The target was a bacterial DUF488 domain-containing protein.

Target sequence: MTVRIVRLGSPRTEDEGTRIGTVRRPPRGVPKAEFASGNWYDVWYPNLAPSLETMKLGQAAASPEQWRAFEKQYKSEMSTPETSRTIELLATLSRQSNFSVGCYCEDEAHCHRSILRHLLEQAGADVHP

Starting minibinder sequence: QKLRTLYRTKRKYEEILEDLFDLYEEYMHMEEGDKIKRAIRKVGESKYTVENMIAEEERRLNA

Backbone model:
Amino acid sequence: MTVRIVRLGSPRTEDEGTRIGTVRRPPRGVPKAEFASGNWYDVWYPNLAPSLETMKLGQAAASPEQWRAFEKQYKSEMSTPETSRTIELLATLSRQSNFSVGCYCEDEAHCHRSILRHLLEQAGADVHP
Amino acid sequence: QKLRTLYRTKRKYEEILEDLFDLYEEYMHMEEGDKIKRAIRKVGESKYTVENMIAEEERRLNA
Repeated sequence: MTVRIVRLGSPRTEDEGTRIGTVRRPPRGVPKAEFASGNWYDVWYPNLAPSLETMKLGQAAASPEQWRAFEKQYKSEMSTPETSRTIELLATLSRQSNFSVGCYCEDEAHCHRSILRHLLEQAGADVHP
Repeated sequence: QKLRTLYRTKRKYEEILEDLFDLYEEYMHMEEGDKIKRAIRKVGESKYTVENMIAEEERRLNA
């Protein structure tokens, strides 16, 4: 049983399970009834998304130092009791069931979901490669 | 003289980034969002170049 890190909107894998959208906003212009059928997500959970200002920092990062500043700020946002407990909960559930978390970005390496992958791994999650 | 122009140029890149961020909010889940994100990265790289030029000029003035 494993958690996958996915791009929202991408085709589902056969045993993916529930798709969790860790994004600040729903997909604009898509009817709510189509969020699941359009492969966006089954559950919206913005509490694991970076804040707007943190997202901007990561998107405009041009150096390893600037990217590390984004990582530090996102990790700080994820360190609140509510968020850190949610990550621990997801990590435990990943060893017993299949589900996914994701964001809209095409490249995981330039998206908060790459850092969320590492946070889940550190919390003991079974993370799909 | 050079520093003033460099800081003004950096400010203009910051303004362009803010407009691009606003566009991204409208398109982030779409194919256009990927293109806008690439534009944000290119402008960020241009701003980084100006930031390095500012740092070099400040070293010259302090040497």

Binding was never measured; every structure and outcome described here was computed by prediction.

The first round made the change Leu17→Tyr in the binder's first helix, where leucine packed against the target's Ala60. When it was modeled, the complex was severely destabilized, and the starting design remained the incumbent. The variant had no reliable pose. A tight space against the target's helix may have suited leucine but left no room for a large ring with a polar tip.

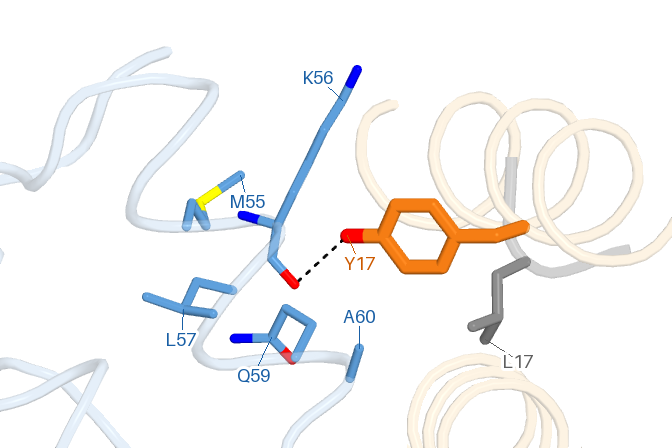
Leu17→Tyr near the target's Lys56, Gln59 and Ala60, with the old side chain gray, the new one orange and target residues blue. These views use one predicted model apiece and draw its polar contacts as dashes; the discussion ignores those that don't recur across predictions.

Arg38→Ile, in the binder's second helix, replaced a residue that formed a salt bridge with the target's Glu106. When it was introduced, predicted binding held steady, and the incumbent stayed. Isoleucine made no lasting contact, while the binder's Asp34 stopped packing on Glu106 and its Arg41 lost a hydrogen bond to the target's His110. The bridge was probably worth little, as is common where water competes for the charges.

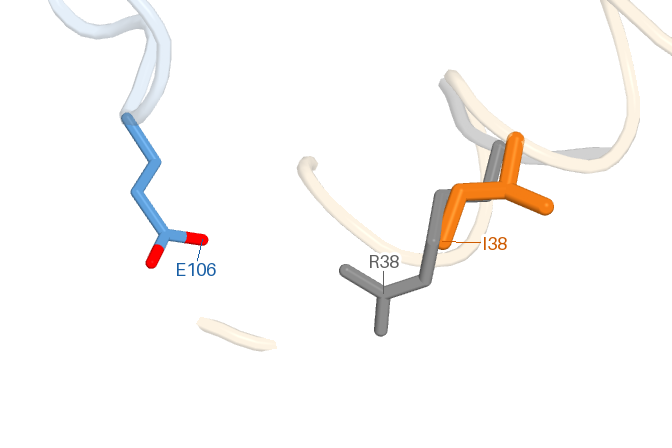
Arg38→Ile beside the target's Glu106.

Glu18→Tyr altered a first-helix residue that was salt-bridged to the target's Lys56. This variant showed a loss in predicted affinity and was set aside. Tyrosine found no steady partner, and the binder's neighboring Leu17 lost touch with the target's Ala60. This charge pair apparently helped hold the two helices together, a job that a neutral ring could not take over.

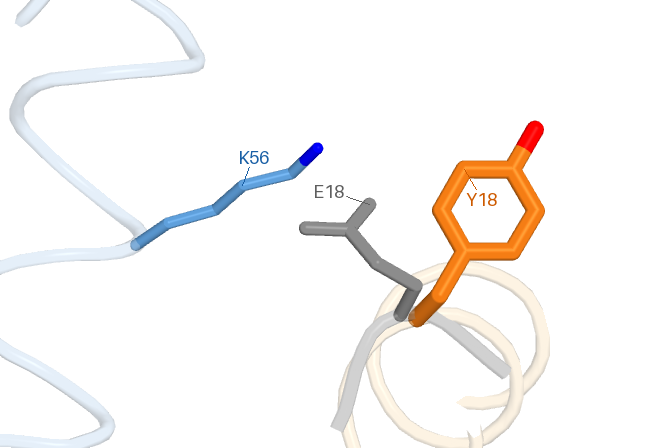
Glu18→Tyr beside the target's Lys56.

The next round tested Lys37→Phe in the second helix. The lysine packed on the target's Cys105 and hydrogen-bonded to the backbone of its His110. With this change the modeled complex was stabilized, and the variant became the incumbent. Phenylalanine packed on the target's Gln59 and His110. Elsewhere, the binder's Phe21 gained contact with Gln59 and Ala60, and its Glu25 with Leu52. A rigid, nonpolar ring probably filled the space between the target's helix and loop better than a flexible, charged chain, outweighing the lost hydrogen bond.

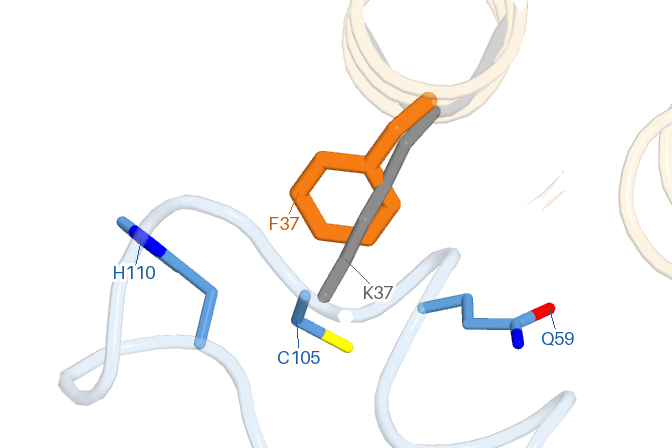
Lys37→Phe with the target's Gln59, Cys105 and His110.

One helical turn along, Arg41→His replaced a side chain that both packed on and hydrogen-bonded to the target's His110. Once it was placed in the new incumbent, predicted binding declined, so arginine was retained. The histidine only grazed the target's Gln59 and Ala61, and the binder's Phe21 lost its contact with Ala60. New packing by the binder's Glu45 on Ala62 and Tyr48 on Gln66 did not compensate. Histidine was likely too short to engage His110 as arginine had.

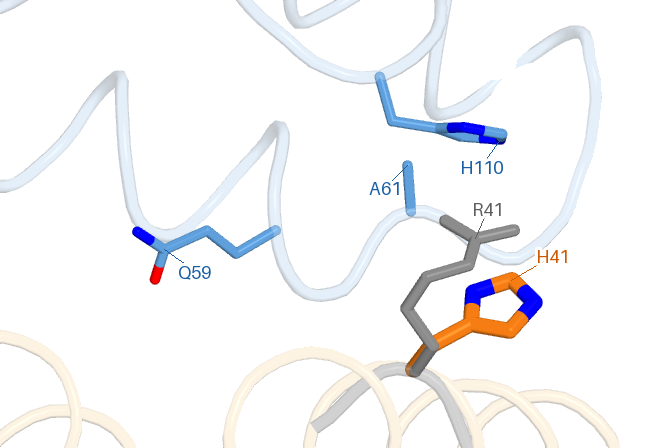
Arg41→His with the target's Gln59, Ala61 and His110.

Farther along the second helix, Glu51→Pro replaced a hydrogen-bond partner of the target's Gln66. The variant suffered a large loss in computed affinity and was discarded. No dependable binding arrangement emerged. Proline lacks the backbone amide hydrogen that a helix needs and tends to kink it, so the cost may have come from a distorted binder as well as from the missing bond to Gln66.

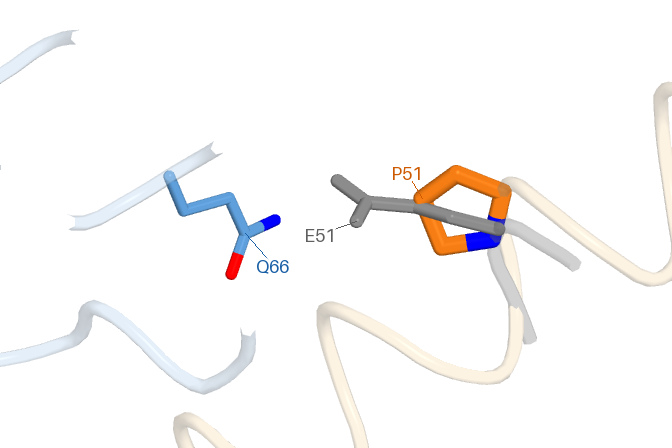
Glu51→Pro near the target's Gln66, with the variant laid onto the earlier design's pose.

Glu25→Arg reversed a charge in the binder's first helix, where the glutamate formed salt bridges with the target's Arg24 and Arg25 and packed on its Leu52. When it was modeled, the complex was strongly destabilized, and the incumbent stood. The variant could not be placed on the target with confidence. The likely cause was electrostatic, since a positive side chain now faced an arginine-rich loop, turning attraction into repulsion.

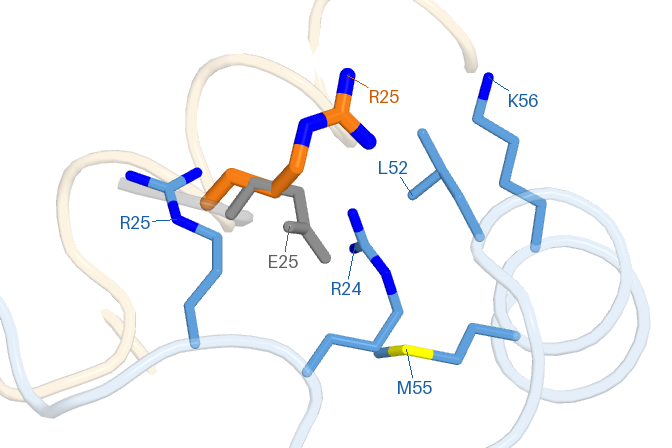
Glu25→Arg, laid onto the earlier design's pose, near the target's Arg24, Arg25 and Leu52.

Ser46→Ala changed a second-helix residue that had no consistent contact with the target. Predicted binding stayed about level, and the change was not kept. Alanine made no steady contact either. Although it generally favors helices more than serine does, that seemed to count for little at a position away from the interface.

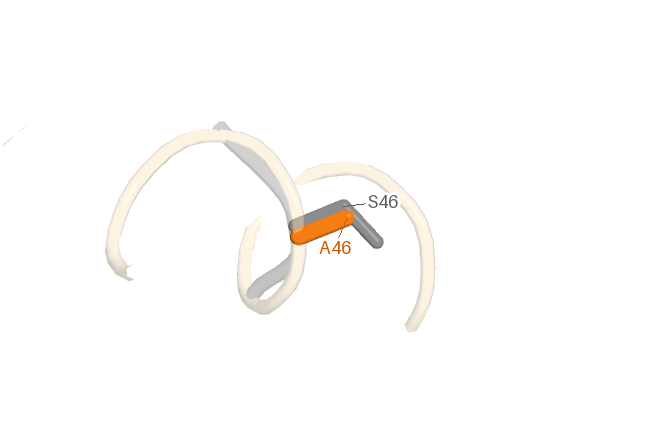
Ser46→Ala, with no target residue close enough to be drawn.

His29→Asn lay in the loop joining the binder's helices. The histidine packed against the target's Pro27, Arg28, Trp40 and Tyr104, and hydrogen-bonded to the backbone of Arg28. This variant showed a large gain in predicted affinity and became the incumbent, carrying Phe37 with it. Asparagine preserved all of these interactions, and its neighbors gained some: the binder's Met28 now packed on the target's Arg25 and Arg28, and its Met30 on Arg28. The contacts that the binder's Phe21 and Glu25 had acquired with Lys37→Phe disappeared. The smaller amide probably let the two loops settle closer together while still supplying the hydrogen bond.

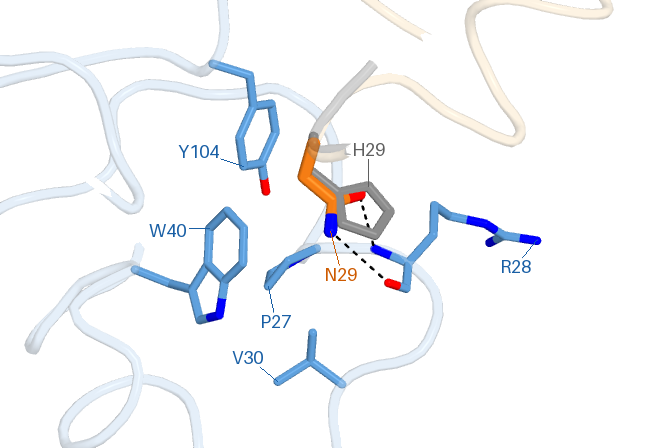
His29→Asn among the target's Pro27, Arg28, Trp40 and Tyr104.

Arg38→Gln returned to the second-helix arginine that paired with the target's Glu106. The modeled complex was essentially unaffected, and the incumbent was unchanged. Glutamine, like isoleucine before it, formed no persistent contact. That a polar and a nonpolar replacement were both tolerated strengthened the inference that this salt bridge was dispensable.

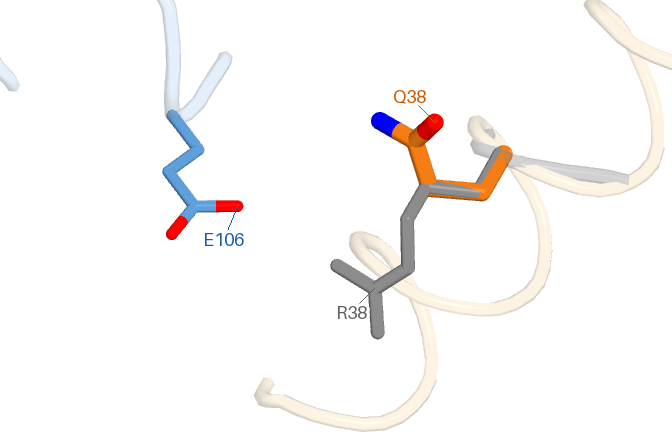
Arg38→Gln beside the target's Glu106.

Glu25→Lys revisited the first-helix glutamate, which in this incumbent was salt-bridged to the target's Arg24. When it was introduced, predicted binding fell sharply, and glutamate was kept. Again there was no trustworthy pose. Lysine and arginine differ in shape but share a charge, so their similar outcomes pointed to repulsion from the target's basic loop.

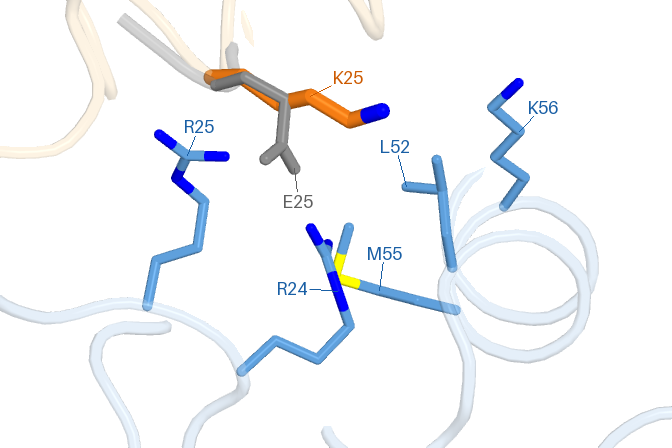
Glu25→Lys, laid onto the earlier design's pose, near the target's Arg24, Arg25 and Lys56.

Tyr48→Arg replaced a second-helix ring that rested on the target's Ala62 and Ser63. The variant showed a large loss in expected affinity and was not adopted. Arginine touched the same residues, so the local contacts did not explain the result. More distant packing was lost, between the binder's Leu17 and the target's Ala60 and between the binder's Met28 and the target's Arg25 and Arg28. The long, charged side chain may have shifted how the whole binder sat.

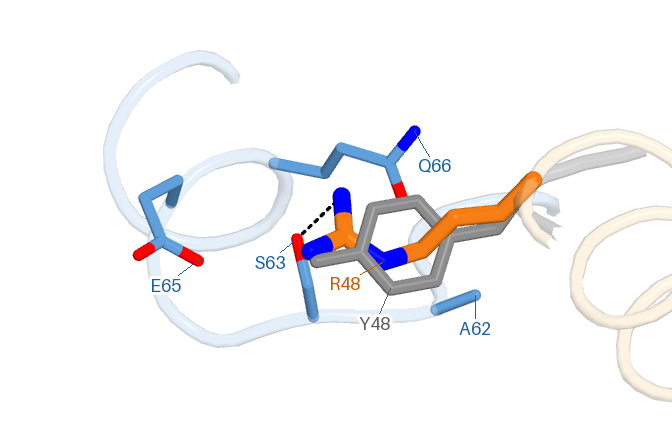
Tyr48→Arg near the target's Ala62, Ser63, Glu65 and Gln66.

Asp34→Lys reversed a charge near the start of the second helix. The aspartate formed a salt bridge with the target's Arg7 but also packed against the like-charged Glu106. When the change was modeled, the complex was destabilized, and the incumbent remained. Lysine formed a salt bridge with Glu106 and gave up the one with Arg7. The binder's Phe21 and Glu25 gained packing, but its Met28 came away from the target's Arg25 and Arg28, and its Phe37 from Cys105. Pairing with Arg7 apparently mattered more than relieving the repulsion from Glu106.

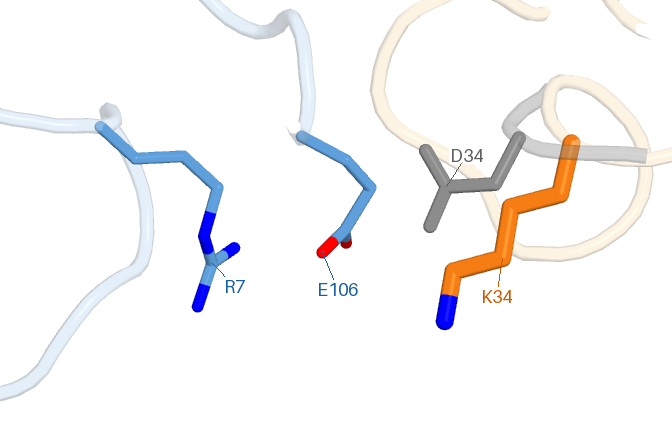
Asp34→Lys with the target's Arg7 and Glu106.

Glu45→Ile changed a second-helix residue that packed on the target's Ala62. Predicted binding held roughly steady, and the change was not carried forward. Isoleucine only brushed Ala62. Making the side chain nonpolar probably brought no benefit because so little of it was buried against the target.

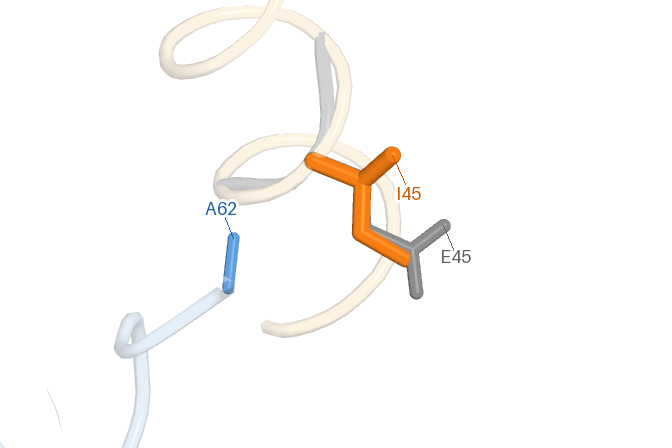
Glu45→Ile beside the target's Ala62.

Phe21→Gln replaced a first-helix ring that lay against the target's Lys56. The variant showed no clear change in computed affinity, leaving the incumbent in place. Glutamine kept that packing and added hydrogen bonds to the Lys56 backbone and to the target's Gln59. The binder's Glu25 also gained packing and a backbone hydrogen bond with the target's Arg25. However, the binder's Tyr24, Asn29 and Ile40 lost packing on Gln59, Arg28 and Ala60, respectively. The gains and losses seemed to cancel.

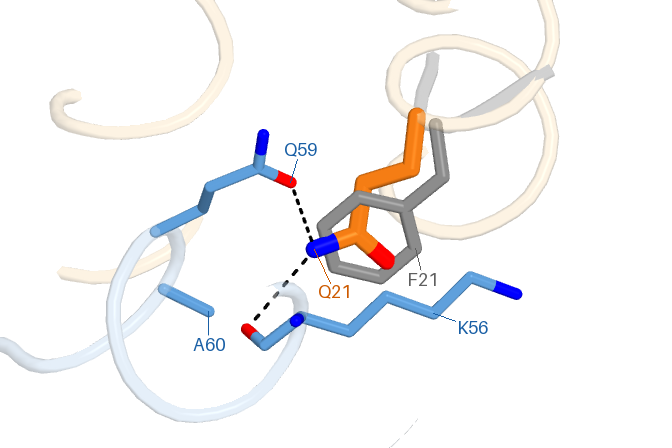
Phe21→Gln with the target's Lys56, Gln59 and Ala60.

Phe21→Tyr added a hydroxyl to the same ring beside the target's Lys56. The modeled complex was about as stable as before, and phenylalanine stayed. Tyrosine still packed on Lys56 and also hydrogen-bonded to its backbone. As with glutamine, extra hydrogen bonding brought no net gain, perhaps because it merely replaced bonds to water.

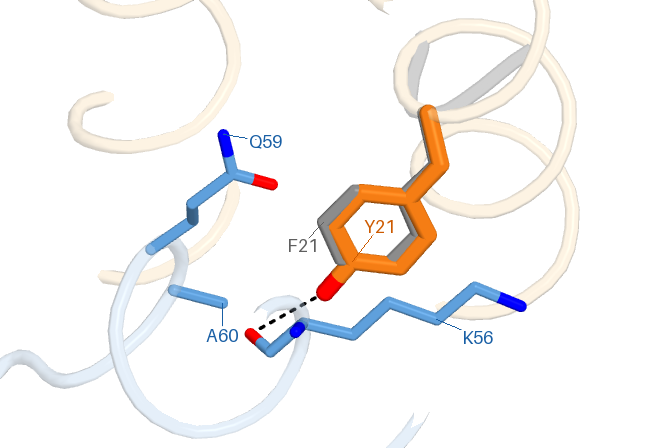
Phe21→Tyr with the target's Lys56, Gln59 and Ala60.

Tyr48→Asn put a small, neutral side chain where the second-helix ring packed on the target's Ala62 and Ser63. When it was introduced, predicted binding was little altered, and the incumbent was retained. Asparagine traded that packing for a hydrogen bond to the target's Gln66. The ring was therefore probably not essential, and the earlier cost of arginine more likely reflected its own charge or length.

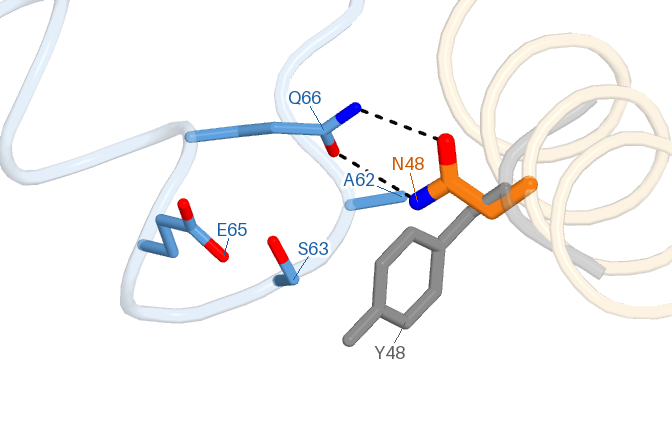
Tyr48→Asn near the target's Ala62, Ser63, Glu65 and Gln66.

The best design overall carried Lys37→Phe and His29→Asn. It had a confidently modeled interface and was predicted to bind far better than the starting design.

Final sequence: QKLRTLYRTKRKYEEILEDLFDLYEEYMNMEEGDKIFRAIRKVGESKYTVENMIAEEERRLNA

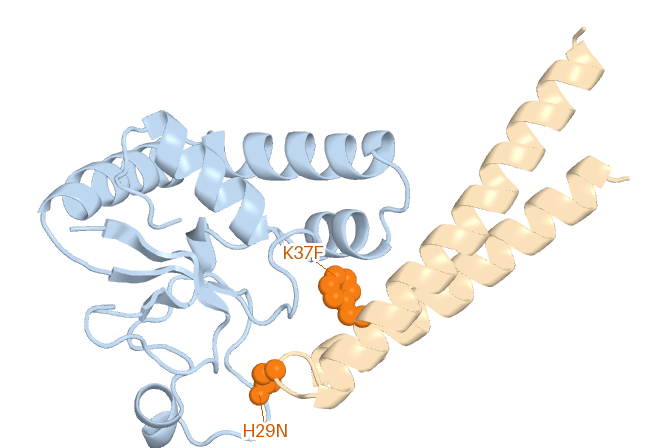
The whole final complex, with the target pale blue, the binder pale orange and the side chains that differ from the start shown as orange spheres.

Against this target, the predictions favored close fit at two sites. At binder position 29, they preferred a compact amide that hydrogen-bonded to the target's Arg28 backbone and nestled among Pro27, Trp40 and Tyr104, with the flanking methionines also meeting the target's loop. At position 37, they preferred an aromatic ring, which in the final design packed against the target's Gln59, Cys105 and His110.

They also favored acidic side chains opposite the target's basic residues: the binder's Glu25 facing Arg24, Glu18 facing Lys56, and Asp34 facing Arg7. Leucine at position 17 suited the target's Ala60, and a long arginine at position 41 suited its His110. Binder positions 21, 38, 45 and 46 tolerated the replacements tried, and position 48 accepted either tyrosine or asparagine.

The predictions argued most strongly against a positive charge at position 25, arginine at 48, a bulky tyrosine at 17 and proline within the helix at 51. They also disfavored tyrosine at 18, lysine at 34 and histidine at 41. A new hydrogen bond or salt bridge was not enough by itself to improve modeled binding, particularly when packing was lost elsewhere.